# Designing a minibinder against linear gramicidin dehydrogenase LgrE

This site on the bacterial protein LgrE asks a binder to handle several kinds of chemistry at once. One side offers arginine and lysine, another offers glutamates, and there are exposed methionines and leucines to cover as well. Burying a charge without a partner is costly, so the problem is to cover the greasy parts while keeping the charged groups paired or in water.

The target sequence: MLNTTYTNNSACYRIFKARPNASKRLIILPHAGGSASYFRHWANIADSDLEVVVVQYPGRENRMAEPLISDMDRLVGNLATGLKAILNKPYILFGHSMGGGIAYELAMRIQAYRYPPPTQLVVSAVEGPSCHHATEVHKAPDEVMLNELKRLNGTKVDLNALPELLEMMLPLLRNDYQLIETYQPNLNAPKLQLPITVMLGSTDTELTYEEAQAWQQVSSQPINIEVYEGAHFYLANHVEAILTHLGTLFPVQKTWLCAP

The starting binder, 81 residues in two helices: MSEEIKEIEKRMLALLILYFKILDAIMDLKDMVQDVKESGGNNEEIIKELEEAIKELEKLAKEVLKMRRILKKIKKILKKQ

Backbone model:
């Protein structure tokens, strides 16, 4: 009889291609209904000096035995604790959609705890916190949730061919919608003391350019907005370009000064 | 809920976990195929062996989901009393 907890991979992230000599890290926070595997190929494309780390939320894949978490504060607290040991190199937090909101709250928690800060917060396809709107999609019938899966174009799985995955993904998506829909950002919190890059698709209907600009309200430093061709999952067609751009956001390293 | 149903649910979860472990192995092998292709040289024989292993693991993954489907049917039977 297995214990119901998958303890060997209870760490809150996966590293699909270890790069122990990399000088920097990219920490990716996935979208609603997503799992770390969606970003697996980013690790293969990334340059050898950038180690890709993908957050794995509870209740999916290698963490299937753990309960889902639908509370933002609790999830972010667990992430801050679970990621602490790998903040030992320059790093970027990159969050897509729901993961952008989680990445923001994580950055706030890292700042509050005085952990080593990221060099950059990158939020993808998500409005600034002052524009966050509560909805109740998480209470909708399964048919509506299935249409949300298709609309988001975030899954590449043929849901009709693998009903077991549909059975698994609907509760995950519902949980994640509950998390972001009941989340109420504290608009009176101290500002982040780090730059923010906002990335979005040119035809994404889930946010306006003005809502992307609202990210400036939560940072004491200038934001940058990058628009890519595509919709809500524009990033699927721009992985190499995004990774190259993220590499430019790290401080210039003078290797002759850092020689052994 | 009866102890029989709880045990079936635990086994169904274990099968789903096993399925994802098999998928991880498949993806690791696919990455190895790509690395070997990019290394150059005369490696077609090992690439073929890796691709055959991938196909066998894909078959195994399907069998694991079939086993879970059977357990789900048994669970429905036992819930009727």
């Amino acid at each position: 009889m297995l214990n119901t907890t998958y303890t060997n991979n209870s760490a809150c992230y996966r590293i699909f291609k270890a790069r122990p000599n990399a000088s920097k890290r990219l920490i990716i926070l996935p979208h609603a209904g997503g799992s770390a595997s969606y970003f697996r190929h980013w690790a293969n494309i990334a340059d050898s000096d950038l180690e890709v780390v993908v957050v794995q939320y509870p209740g999916r894949e290698n963490r299937m035995a753990e309960p889902l978490i639908s509370d933002m504060d609790r999830l972010v607290g667990n992430l801050a604790t679970g990621l602490k040991a790998i903040l030992n190199k320059p790093y970027i937090l990159f969050g897509h959609s729901m993961g952008g909101g989680i990445a923001y709250e994580l950055a706030m928690r890292i700042q509050a705890y005085r952990y080593p800060p990221p060099t950059q917060l990158v939020v993808s396809a998500v409005e600034g916190p002052s524009c966050h709107h509560a909805t109740e999609v998480h209470k909708a019938p399964d048919e509506v949730m299935l249409n949300e899966l298709k609309r988001l174009n975030g899954t590449k799985v043929d849901l009709n061919a693998l009903p077991e995955l549909l059975e698994m993904m609907l509760p995950l998506l519902r949980n994640d919608y509950q998390l972001i829909e009941t989340y109420q950002p504290n608009l009176n919190a101290p500002k982040l003391q780090l730059p923010i890059t906002v990335m979005l698709g040119s035809t994404d209907t889930e946010l306006t350019y003005e809502e992307a600009q609202a990210w400036q309200q939560v940072s004491s430093q200038p934001i940058n907005i990058e628009v890519y061709e595509g919709a809500h999952f524009y990033l699927a067609n721009h992985v190499e370009a995004i990774l190259t751009h993220l590499g430019t956001l790290f401080p210039v390293q003078k290797t002759w000064l850092c020689a052994p | 809920m009866s102890e029989e149903i709880k045990e079936i649910e635990k086994r169904m979860l274990a099968l789903l976990i096993l399925y994802f472990k098999i998928l991880d192995a498949i993806m690791d092998l696919k990455d190895m195929v790509q690395d070997v292709k990019e290394s150059g040289g005369n490696n077609e024989e090992i690439i073929k062996e890796l691709e055959e292993a991938i196909k066998e693991l894909e078959k195994l993954a399907k069998e694991v989901l079939k086993m879970r489907r059977i357990l789900k049917k048994i669970k429905k039977i036992l819930k009727k009393q």

All structures and binding effects here come from computation, and none has been measured.

At the start, the binder's first helix lays L13, L16, I17, Y19 and F20 over a patch formed by target M64, L165 and M168. Further along, binder D24, D28, D31 and D35 meet target R14, R40 and K17. The second helix faces target E164 and E167 with L65, R68, R69 and K72. Each variant is built on the best design so far, and every replacement is in the binder.

## E7L, D28F and K72R

E7 has no steady contact with the target, while D28 forms a salt bridge with target R40 and K72 forms one with target E167. With these replacements, predicted affinity slips.

The variant cannot be placed reliably on the target, so there are no new contacts to read. R72 keeps its charge, whereas F28 removes an acid beside an arginine, making it the likelier culprit. The starting design stays.

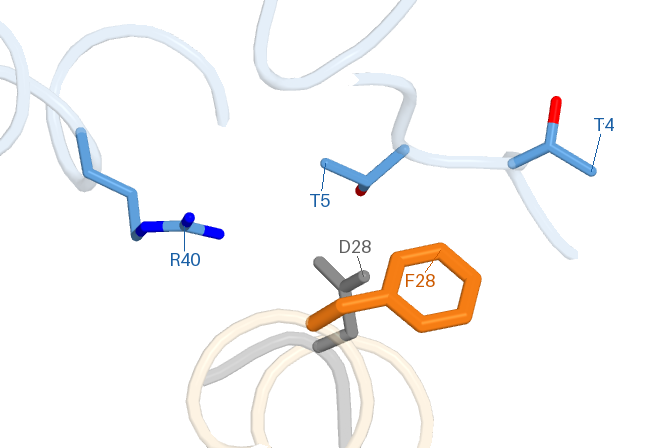
D28F near target T4, T5 and R40, with the old side chain in gray, the new one in orange and target residues in blue. Here and below, any dashes link polar atoms that lie close in one sampled model; the description keeps to bonds found in a majority of the models.

## M27G, D28E and R69S

M27 rests against target R40, D28 pairs with that same arginine, and R69 pairs with target E164. The replacements leave the modelled binder about as sticky as before.

G27 only grazes R40, and E28 brushes target T4, T5 and R40 without a salt bridge. S69 still sits against E164. Apparently neither ion pair is essential, perhaps because water competes well for exposed charges. None of these replacements is kept.

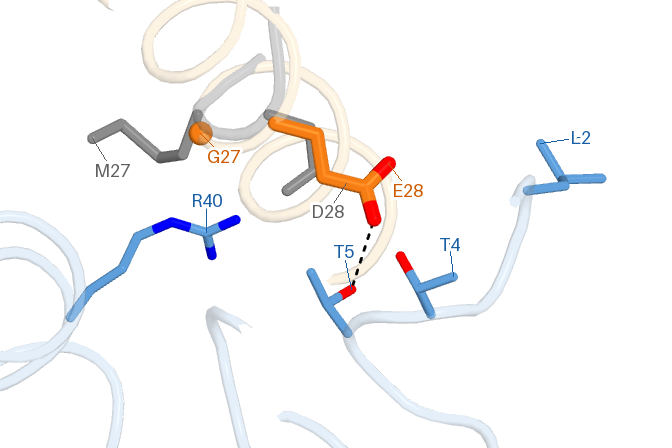
D28E and M27G with target L2, T4, T5 and R40.

## D31A and R68L

D31 makes a salt bridge with target R40 and a hydrogen bond to target N44. R68 pairs with target E167. The predicted effect on binding, judged against the best design so far, is a reduction.

Neither A31 nor L68 holds a steady contact, and the binder shifts. Its D24 picks up R40, but F20 leaves target M168 and D35 loses target K17. Giving up polar anchors on both helices with nothing in return probably explains the loss, and the variant is dropped.

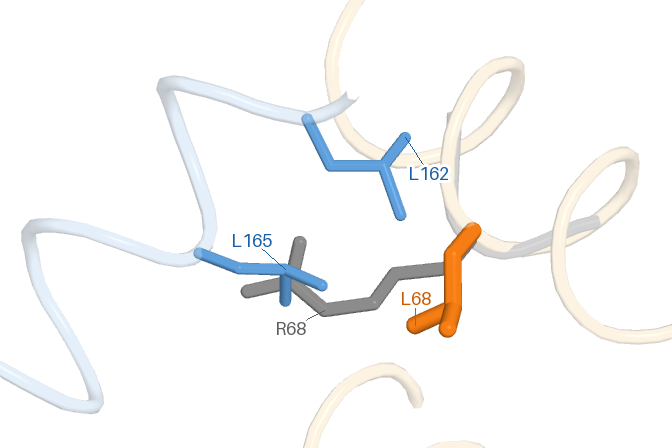
R68L with target L162 and L165, the old binder laid onto the new pose.

## L16V, D28Y and K72H

L16 lies on target M64 and M168, while D28 and K72 pair with target R40 and E167, respectively. In terms of computed binding, this is a step backward.

V16 still reaches both methionines, but Y28 and H72 hardly meet the old partners. The binder shifts, again bringing D24 to R40. The lost charge pairs may matter more than the shorter side chain at 16, though the effects cannot be separated. The starting design remains in place.

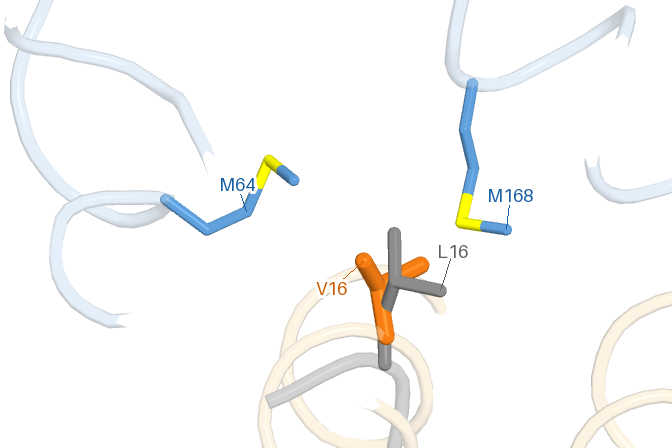
L16V with target M64 and M168.

## F20L, D31G and L65R

F20 spans target E61, M64, L165 and M168. D31 holds target R40 and N44, and L65 leans on target E164. Relative to the best design so far, this variant is predicted to be a far poorer binder.

No dependable bound arrangement emerges, and it is discarded. Each change is a plausible cause: leucine covers less surface than phenylalanine, glycine removes the acid and can loosen a helix, and arginine brings charge close to the greasy patch.

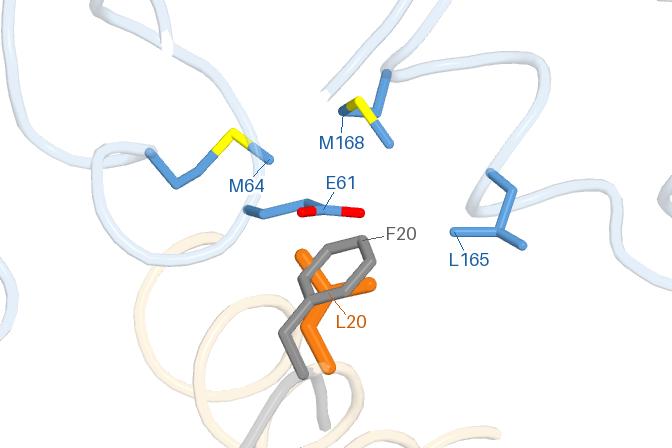
F20L with target E61, M64, L165 and M168.

## K21E, D24R and D28E

K21 has no regular partner, while D24 and D28 pair with target R14 and R40, respectively. If I had to sum up the prediction briefly, it would be much worse.

The model finds no convincing placement. Since D28E was tolerated in an earlier combination, I suspect D24R, which points a positive charge toward the target's arginines. K21E could also contribute. Nothing is carried forward.

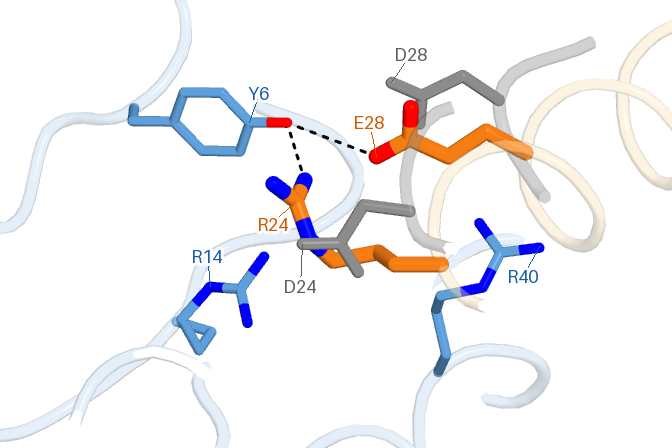
D24R and D28E with target Y6, R14 and R40.

## K21L, D31A and K72W

K21 makes no lasting contact, D31 engages target R40 and N44, and K72 pairs with target E167. With these replacements, predicted affinity falls sharply.

The position of the binder is again too uncertain to interpret. Every variant so far that removes D31 has lost ground, which suggests that this acid matters, although it has never changed alone. The starting design is still the best so far.

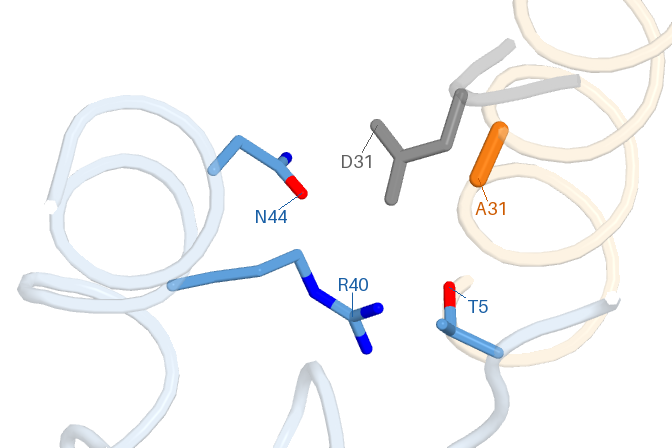
D31A with target T5, R40 and N44.

## R68W and R69S

R68 and R69 form salt bridges with target E167 and E164, respectively. Replacing them renders the modelled binder stickier toward the target.

W68 lies against E167 and target M168, and S69 stays against E164. Binder L65 gains target L165, while I17 loses target M64 and D35 loses target K17.

R69S appeared earlier in a neutral variant, so the tryptophan is the likelier source of the gain. Its broad ring can cover both a methionine and the carbon stem of a glutamate, whereas leucine here held no steady contact. Both replacements are carried forward.

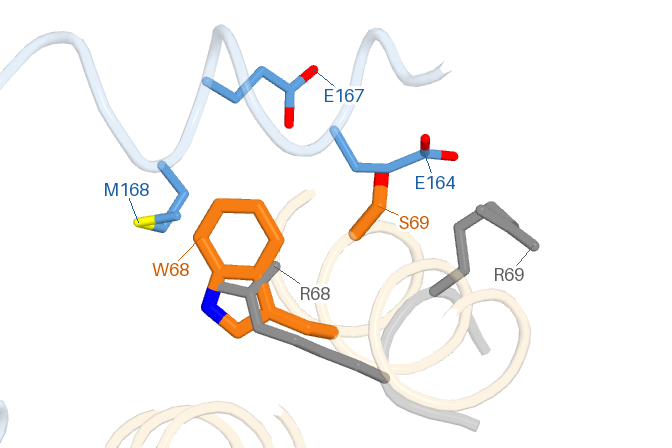
R68W and R69S with target E164, E167 and M168.

## M27I and D31Y

M27 sits against target R40, and D31 bonds to both R40 and target N44. The effect on binding is a large predicted reduction.

I27 still touches R40. Y31 lies against R40 and N44 and even keeps a hydrogen bond to N44, but the salt bridge is gone. This suggests that position 31 needs the negative charge itself, though isoleucine at 27 may share the blame. Neither replacement is adopted.

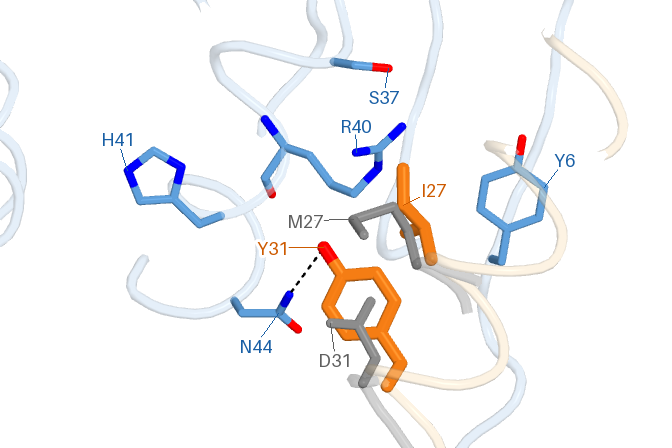
D31Y and M27I with target Y6, S37, R40, H41 and N44.

## F20W, M27G and Q34W

In the best design so far, F20 touches target E61, M64 and M168, M27 touches target R40, and Q34 has no steady partner. In terms of predicted binding, this variant is a large improvement.

W34 settles onto target N44 and I45, extending the interface. W20 keeps only E61, and G27 skims R40. Elsewhere, binder D24 adds a salt bridge with R40, D35 regains target K17, and L65 reaches M168 as L16 lets go of it.

The new surface covered by W34 is an attractive explanation, and removing the methionine may give R40 room to meet D24. No variant isolates either effect. All three replacements are carried forward.

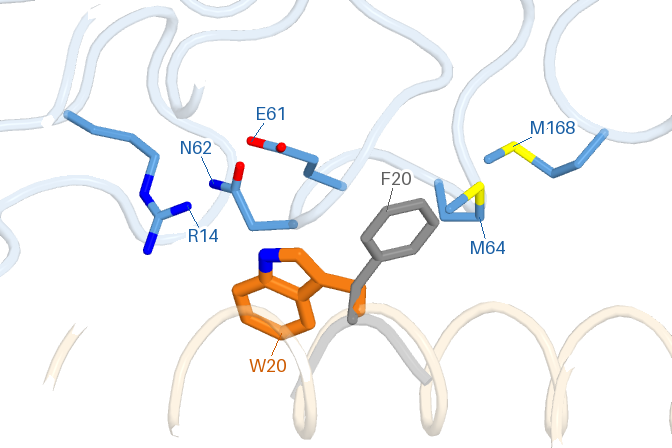
F20W with target R14, E61, N62, M64 and M168.

## I8T and K80S

Neither I8 nor K80 has a steady contact with the target. Relative to the best design so far, the variant is predicted to be an equivalent binder.

T8 and S80 also stay clear of the interface, which probably explains why so little changes. They are not retained.

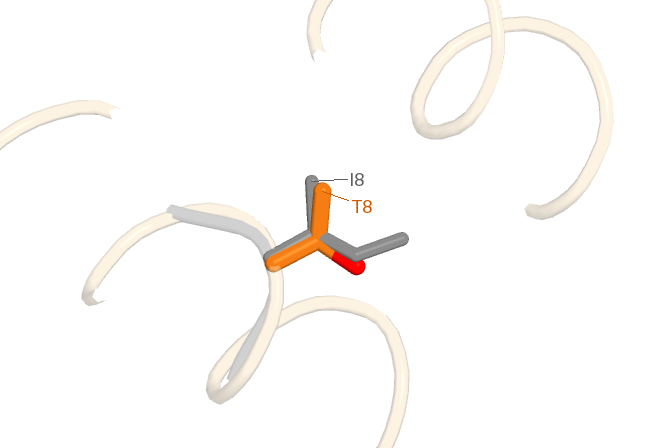
I8T, with no target residue close enough to be drawn.

## D24G, M32V and L65K

D24 now pairs with both R14 and R40 of the target. M32 has no regular partner, and L65 nestles against target E164, L165 and M168. My short summary of this prediction would be far worse.

G24 scarcely reaches R40, V32 makes no steady contact, and K65 keeps only M168. Binder L13 loses target M64 and A65, and binder K62 loses target L162. New contacts from binder L16 and Y19 to M168, and from I17 to M64, evidently do not compensate.

The likely costs are the missing acid between the arginines and a charge where leucine covered nonpolar surface. Both fit the earlier variants containing D24R and L65R. This one is set aside.

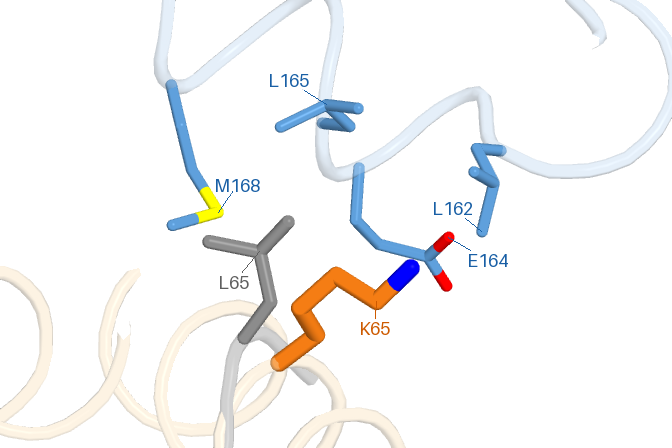
L65K with target L162, E164, L165 and M168.

## E58K and E63K

E58 and E63 lie on the second helix without steady target contacts. When both charges are reversed, predicted affinity is preserved.

Neither lysine finds a partner, so charge at these positions seems to matter little. The best design so far is unchanged.

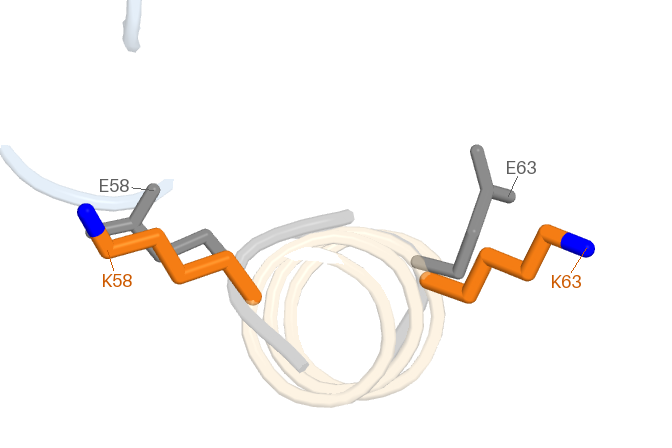
E58K and E63K, with no target residue close enough to be drawn.

## E7K, E63K and K72R

E7 and E63 have no steady partners, and K72 by now only brushes target E167. The replacements make the modelled binder no more or less sticky.

K7 and K63 remain uninvolved, while R72 grazes target D142 and E167. Position 72 appears peripheral in this design, and the variant is not kept.

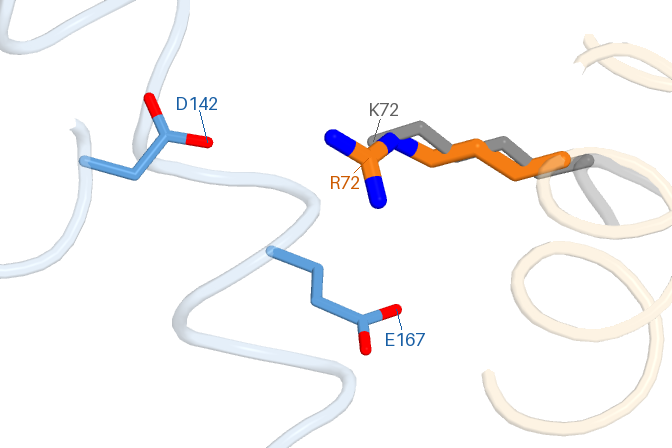
K72R with target D142 and E167.

## The final design and what this target wants

The best design overall carries F20W, M27G, Q34W, R68W and R69S. It is predicted to bind far better than the start, with a confidently modelled interface.

Its sequence: MSEEIKEIEKRMLALLILYWKILDAIGDLKDMVWDVKESGGNNEEIIKELEEAIKELEKLAKEVLKMWSILKKIKKILKKQ

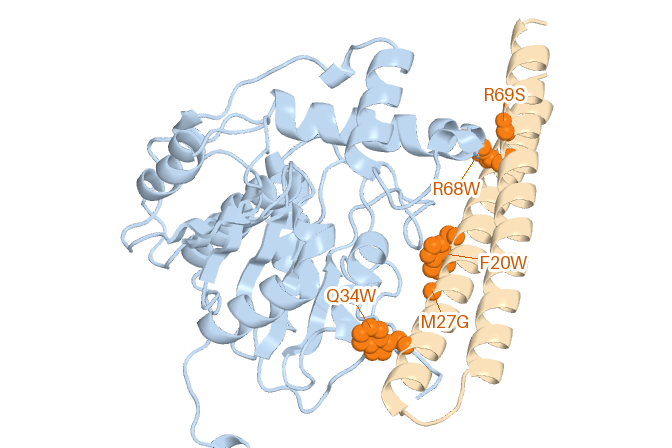
The whole final complex, with the target in pale blue, the binder in pale orange and the side chains that differ from the start as orange spheres.

The predictions favor acids facing the target's basic residues, above all binder D24 against R14 and R40, and binder D31 against R40 and N44. Binder D28 and D35 add salt bridges to R40 and K17, though the design can do without either in some combinations.

They also favor nonpolar cover, with binder L13 and L16 on target M64, and binder L65 on target E164, L165 and M168. Large aromatics suit binder positions 20 (against E61), 34 (against N44 and I45) and 68 (against E167 and M168). Small residues are accommodated at 27 and 69, where serine hydrogen-bonds to E167. The target's glutamates do not seem to require salt bridges.

Because the replacements came in groups, these preferences are inferences. On that basis, the predictions argue against removing the acid at binder position 24 or 31, placing an aromatic at 28, or putting a positive charge at 65.